# Shaping a nanobody against a methylated-DNA methyltransferase domain protein

The target is a methylated-DNA-[protein]-cysteine S-methyltransferase DNA binding domain-containing protein from Actinomycetes: MDARRELIIERVLRCVELVPPGRVASYGAIAAICGIGPRQVGSIMRHYGSGVPWWRITSHAGDIGGDHHDAARPIWAEEGIELKPNGLGCRYADYAADMAELERRWREAIADLPDPDAVDLDASA

The starting binder is a 115-residue nanobody (VHH): QLQLVESGGGLVQAGGSMRLSCAASRNIRGDFVGWHRQAPGKQRELVAKISIVSTYYADSVKGRFTISRDNTKNTVYLQMNSLKVEDTAVYYCAARGRSSDDVYWGQGTQVTVSS

Predicted structure:
């Protein structure tokens, strides 16, 4: 179980790392690529995501949570991502990453990892 | 940005044990974190490191040292058992974010193993 969870976390973080500068992806889009739920992606990002480009991961509307949008704004300015009038995020459709390309690059990036669903947690027993 | 503070060093007899702590100023669960050491007149060397999916140990410490983390305290530990005089060094904690080339170092803590 711990090994399976660790693999799932690593797969998610590698997907987030591949979102290009100036582009965003929703929690739902990352979840769909990685084969898990959006709430699981959110939990992983909250607990493990400080070292990945977390400012590129948004709600489906393009918003970043209130705790983080102040920190994201100067980085978005550098990356050319314009704020919506509400000040909480970007227009998602204008900045969404190419999801087919993201998934393709992700599958290459995780090729060295075992499939989490194939991990036998009882192999030694 | 990221501050690391080592503690737990000191004087210990050969064959003894010691645990070093590296407290981080933020959540480091997703970071690559390592312990390095530098003996007098020698280059700094990697001793152990931990990531989400793996641990690494230098051959000189395998079986004697254990790296671990407590993510509720933003702290990484180095448990050092069966200490030898040649383990005498300043021990440094280092962390690097997954998407960054910037490495953050602690101030170091002295470990002295007396025979």

The site is largely helical, with the target's E6, L7, I9, E10, L13, R14, E17 and Y48 in helices and its M1, S50, G51, V52 and L113 in loops. The structures and binding effects below are all computed, and only experiments could confirm them. Numbering is sequential along each chain and follows no antibody scheme.

## The CDR1 loop

Step 1 makes G30->Y in the binder's CDR1. The starting design has no reliable placement on the target, so the glycine has no contacts to describe. Predicted binding with G30->Y worsens. The variant cannot be placed reliably either, which leaves the drop unexplained, and the glycine stays.

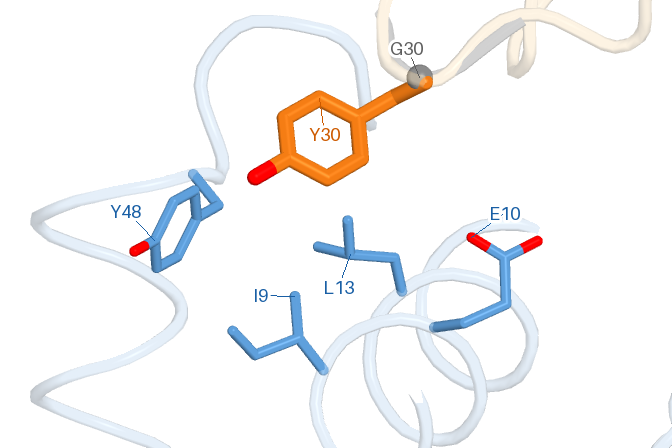
G30->Y near target I9, E10, L13 and Y48, with the old binder laid onto the new pose, the old residue gray, the new one orange and the target's residues blue. Only one of the repeated predictions is pictured each time, with dashes for its possible hydrogen bonds; the text goes by what most predictions agree on, which may be fewer bonds.

Step 2 makes R29->I next door, where the arginine likewise has no assignable partners. Following R29->I, the binder is expected to hold the target less tightly than the starting design does. Its position remains uncertain, so no contact accounts for the result, and the substitution is dropped.

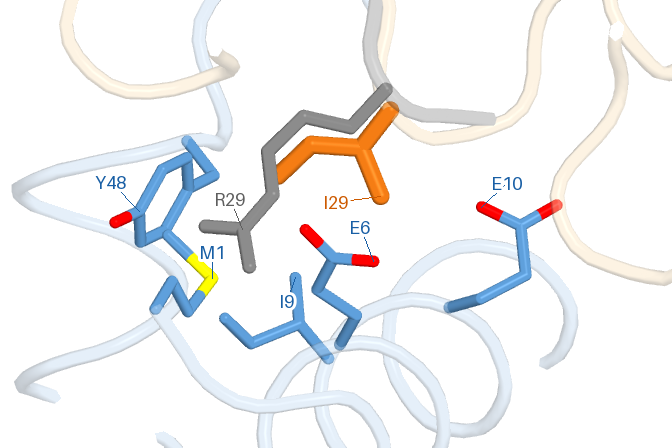
R29->I near target M1, E6, I9, E10 and Y48, with the old binder laid onto the new pose.

## CDR3 and its neighboring loops

Step 3 makes G97->K in CDR3, again replacing a residue with no defined contacts. Modelled binding after G97->K is far better than that of the starting design. The nanobody now takes a definite position, with K97 resting against target G51. No salt bridge appears for the lysine, so the gain may come from its long side chain meeting the target loop, or from CDR3 becoming less flexible without the glycine. This becomes the best design so far.

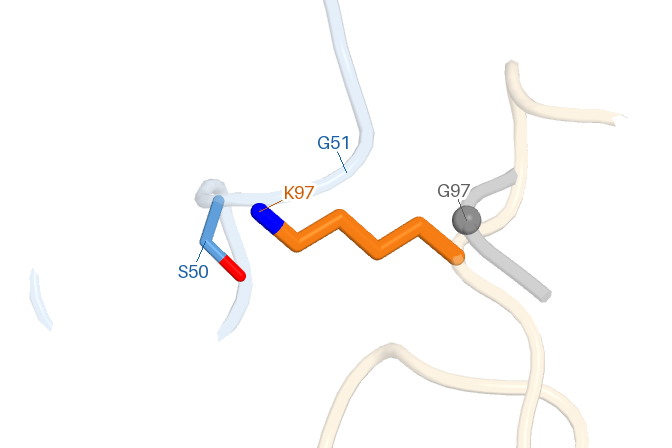
G97->K beside target S50 and G51.

Step 4 combines N27->H, I52->Y, K97->S and R98->Y. Beforehand, binder N27 in CDR1 hydrogen-bonds to the backbone of target H47, I52 in CDR2 touches target E6, I9 and Y48, and K97 meets target G51. Binder R98 in CDR3 forms salt bridges with target E10 and E17 and lies against L13, close to the like charge of target R14.

For these substitutions, computed binding is far lower, and the complex loses its defined arrangement. Tyrosine cannot replace arginine's salt bridges, which is one plausible cause, but with all three loops altered the blame cannot be assigned. None of the changes is kept.

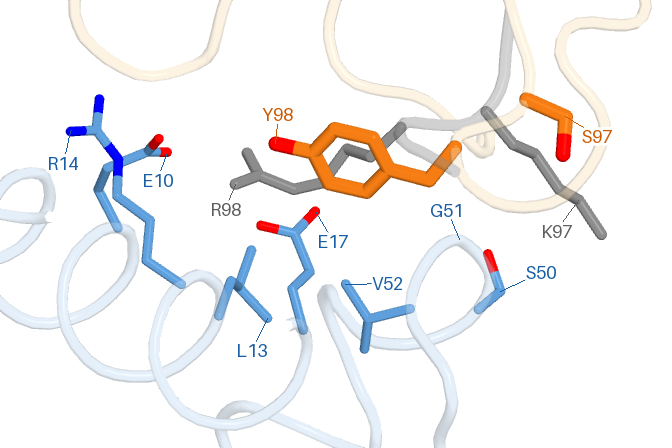
R98->Y and K97->S laid onto the earlier design's pose, near target E10, L13, R14, E17 and G51.

## Around target Y48 and E17

Step 5 makes R29->F, where the binder's arginine leans on target Y48. Predicted binding with R29->F worsens sharply. The phenylalanine keeps Y48 and reaches target M1, while binder I52 loses its own contact with Y48. The ring may sit awkwardly in this version of the loop, though such modest contact changes hardly explain so large a drop. The arginine stays.

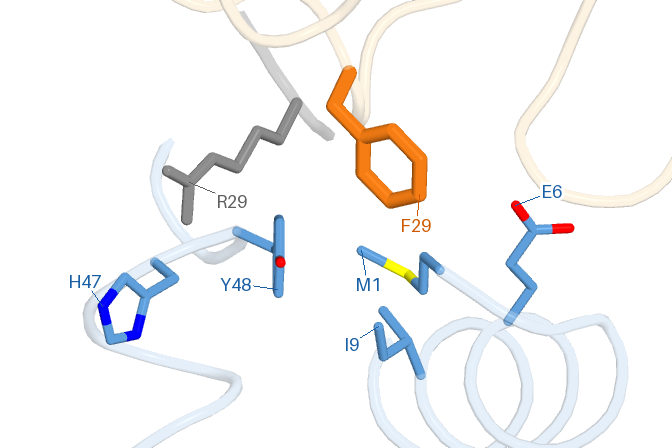
R29->F among target M1, E6, I9, H47 and Y48.

Step 6 combines R29->F with G30->T, S99->N and D101->P. Binder R29 rests on target Y48, which G30 only grazes. In CDR3, S99 hydrogen-bonds to the backbone of target G51, partly through its own backbone, and D101 has no lasting partner. Modelled binding after these substitutions is better than that of the best design so far, and all four are carried forward.

Binder F29 now lies against target M1, E6, I9 and Y48, and T30 settles on Y48. N99 keeps a hydrogen bond to the target's G51 backbone and both touches and hydrogen-bonds to target E17, while P101 stays unengaged. Elsewhere, binder V53 reaches target L113 and framework R69 gains a salt bridge with target E6, while binder N27 and I52 let go of target H47 and Y48, respectively. Since R29->F alone does badly, its companions probably change how the loops seat, though no single one can be credited.

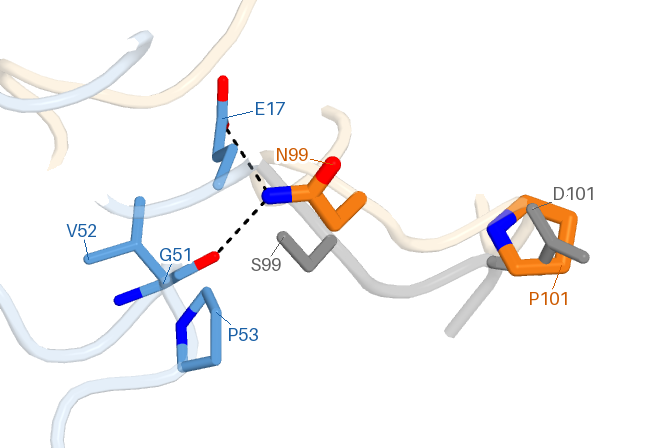
S99->N and D101->P with target E17, G51, V52 and P53.

## CDR2 and CDR3 along the acidic helix

Step 7 combines F29->I, I52->F, V53->I and R98->L. Binder F29 covers target M1, E6, I9 and Y48. In CDR2, I52 touches target E6, and V53 touches target L7, E10 and L113. Binder R98 still pairs with target E10 and E17.

Following these substitutions, the binder is expected to bind far less tightly. No dependable pose remains, and the set is discarded. Every new side chain is hydrophobic, so greasiness alone seems not to satisfy this surface, but the step cannot separate altered shape from lost charge.

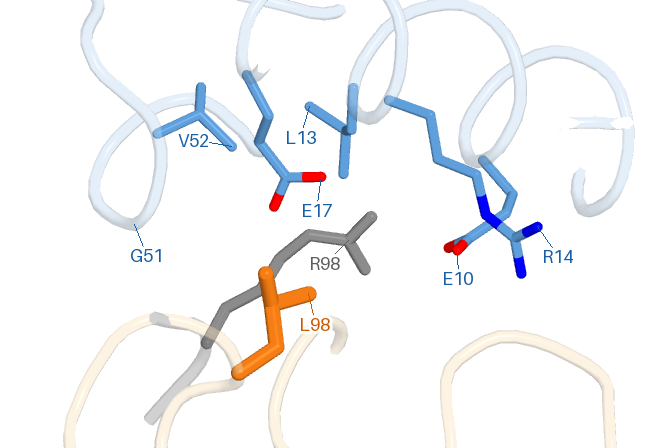
R98->L laid onto the earlier design's pose, near target E10, L13, R14 and E17.

Step 8 makes I52->V alone, where the binder's isoleucine touches target E6. For I52->V, computed binding is far lower. The nanobody can no longer be placed with confidence, although valine is only one carbon smaller. Isoleucine's extra reach may help seat CDR2 against the helix, but its contact does not explain the size of the effect. Isoleucine is retained.

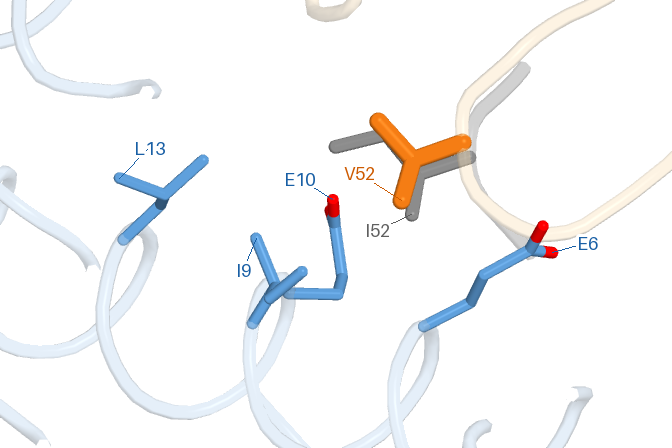
Binder I52->V beside target E6, I9, E10 and L13.

Step 9 makes R98->L alone, replacing the arginine that spans target E10 and E17 and lies along L13, near R14. Predicted binding with R98->L worsens greatly, and the pose again becomes uncertain. Leucine could in principle touch target L13 and would remove any repulsion from R14, but it cannot pair with glutamates, so the salt bridges probably matter more. This substitution could account for step 7 by itself, without clearing the others made there. R98 stays.

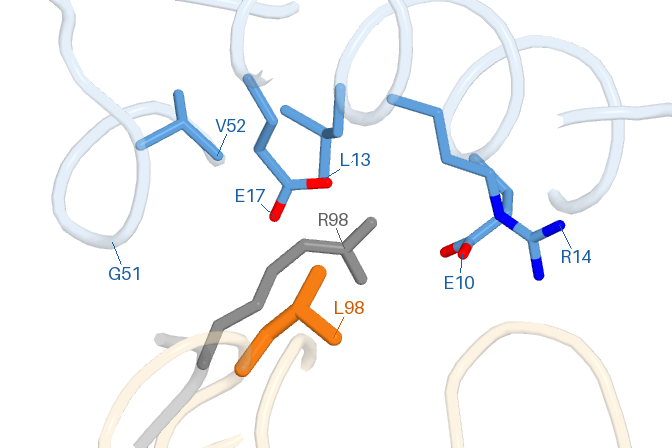
R98->L alone, laid onto the earlier design's pose, with target E10, L13, R14 and E17.

Step 10 makes D102->E farther along CDR3, where the aspartate has no persistent contact with the target. Modelled binding after D102->E is about on par with that of the best design so far. The glutamate finds no partner either, as might be expected when the same charge is extended at a position outside the interface. The design keeps D102.

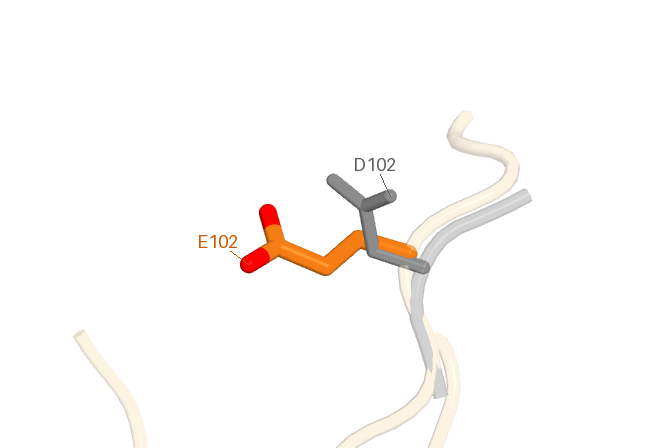
D102->E, with no target residue near enough to be drawn.

## The CDR1 and CDR3 side chains

Step 11 makes F29->M, replacing the ring that covers target M1, E6, I9 and Y48. Following F29->M, the binder is expected to bind less tightly. The methionine retains only Y48. Binder T30 picks up target L13 and I52 picks up target I9 and E10, while N99 stops packing against target E17. A flexible chain probably covers this patch less well than a broad ring, and the added contacts apparently do not compensate. F29 stays.

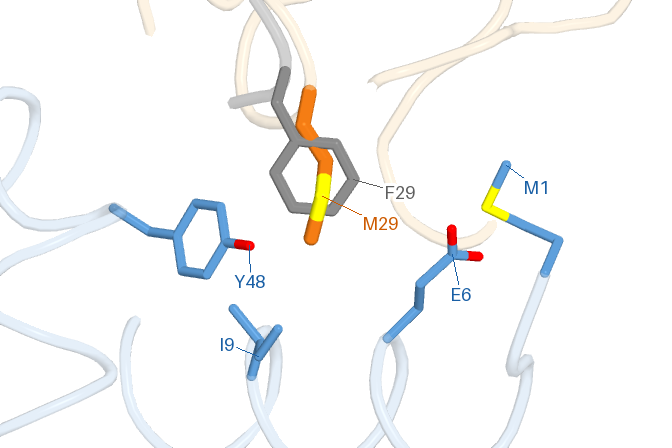
F29->M with target M1, E6, I9 and Y48.

Step 12 combines T30->V, I52->N, K97->L and R98->H. The first three original residues touch target Y48, E6 and G51, respectively, and R98 bridges target E10 and E17. For this set, computed binding is far lower, with no trustworthy placement, and it is not kept. Histidine is shorter than arginine and mostly neutral, while asparagine puts a polar group where isoleucine was. Either could hurt, given steps 8 and 9, but neither is isolated here.

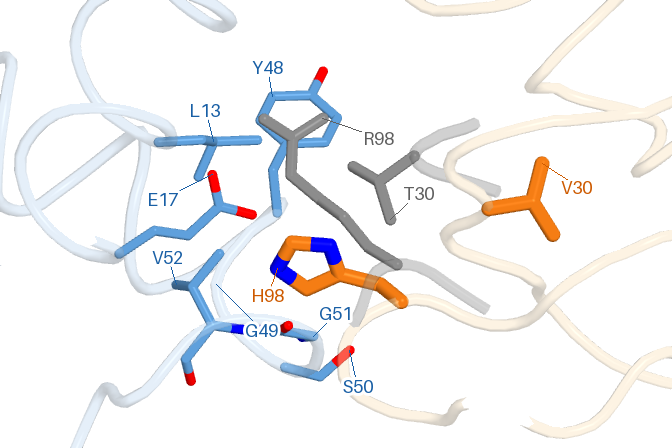
R98->H and T30->V laid onto the earlier design's pose, near target L13, E17, Y48 and G51.

Step 13 makes N99->E. The binder's asparagine lies against target E17 and hydrogen-bonds to it and to the backbone of target G51. Predicted binding with N99->E worsens. The glutamate touches target E17 and P53, but both hydrogen bonds are gone and its negative charge sits beside that of E17. Trading a hydrogen-bond donor for a repelling charge is the likely cost, and N99 is retained.

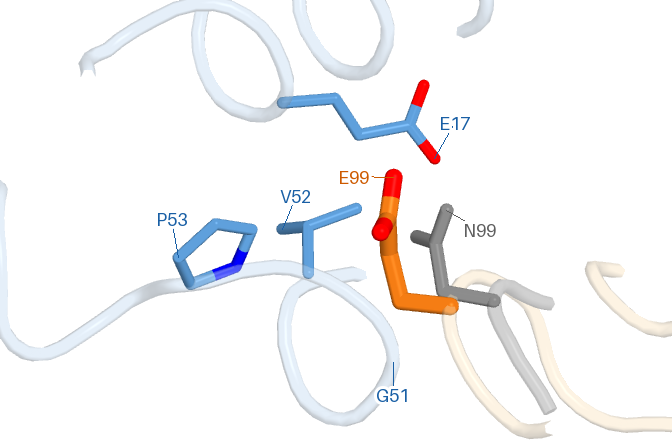
N99->E beside target E17, G51, V52 and P53.

Step 14 combines T30->G, F32->Y, K97->G and N99->S. Binder T30 touches target Y48, K97 touches target G51, and N99 bonds to target E17 and G51, while F32 in CDR1 has no regular partner. Modelled binding after these substitutions is far worse than that of the best design so far. The pose becomes undefined and the set is dropped. Three changes restore starting residues, and undoing step 3 is a natural suspect, though the others may contribute.

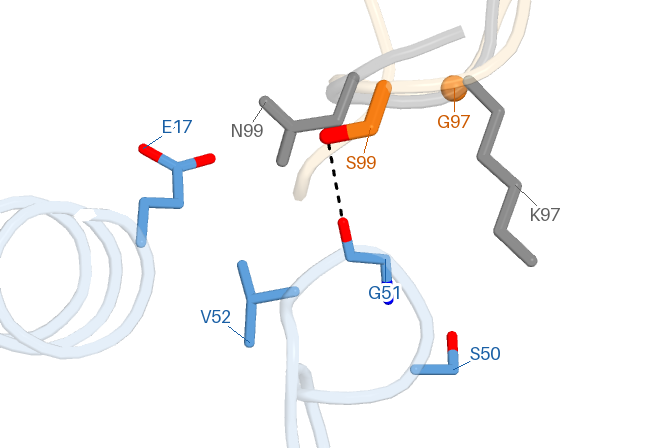
N99->S and K97->G with target E17, S50, G51 and V52.

Step 15 makes F29->N at the ring lying on target M1, E6, I9 and Y48. Following F29->N, the binder is expected to bind far less tightly, and no convincing pose is found. A small polar amide is probably a poorer match for this mostly nonpolar patch than even methionine. The phenylalanine stays.

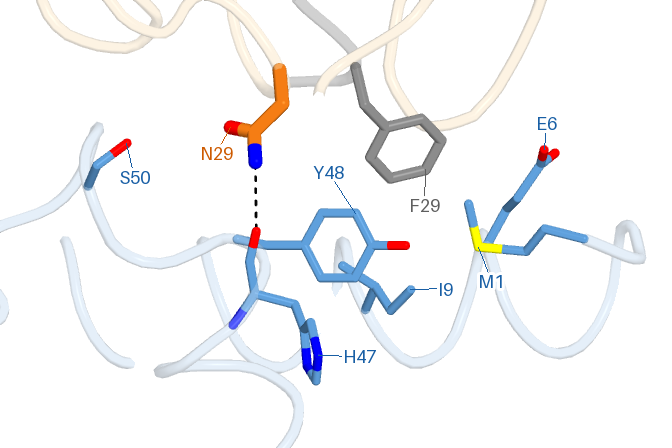
F29->N among target M1, E6, I9, H47, Y48 and S50.

Step 16 makes F32->D in CDR1, where the phenylalanine has no sustained contact with the target. For F32->D, computed binding is higher, and the substitution is kept. The aspartate makes no sustained contact either, and binder N99 loses its packing against target E17 while keeping the hydrogen bond. The contacts do not explain the gain, which may be an indirect effect on loop shape.

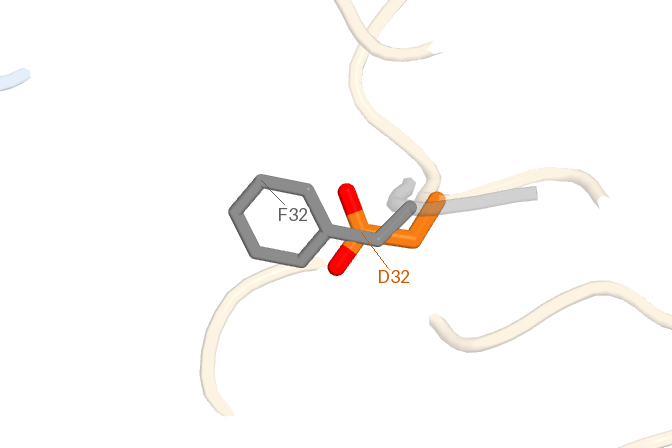
F32->D, with no target residue near enough to be drawn.

## The whole interface

The best design overall carries R29->F, G30->T, F32->D, G97->K, S99->N and D101->P: QLQLVESGGGLVQAGGSMRLSCAASRNIFTDDVGWHRQAPGKQRELVAKISIVSTYYADSVKGRFTISRDNTKNTVYLQMNSLKVEDTAVYYCAARKRNSPDVYWGQGTQVTVSS

Its predicted binding is far better than that of the starting design, and its interface is modelled with confidence.

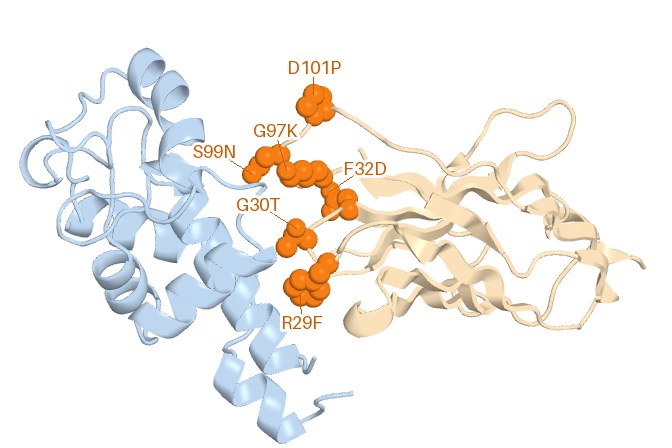
The final complex, with the target pale blue, the binder pale orange and the side chains that differ from the start as orange spheres.

Along the target's acidic helix, the predictions favor positive charges and hydrogen-bond donors. Binder R98 pairs with target E10 and E17, framework R69 pairs with target E6, and the neutral amide of N99 links target E17 to the G51 backbone. Lysine is strongly preferred to glycine at binder position 97, and in the final model it rests on target S50.

For the patch formed by target M1, E6, I9 and Y48, the predictions favor an aromatic ring at binder position 29, but only in the setting that includes T30, N99 and P101. In CDR2 they favor isoleucine at 52 against target E6, alongside V53 on target L7, E10 and L113. Outside the contacts, aspartate is preferred to phenylalanine at binder position 32.

The changes to avoid in the binder, by these predictions, are removing the charge at 98, putting an acid at 99, shortening I52, returning to glycine at 97, and swapping a seated F29 for a flexible or small polar side chain.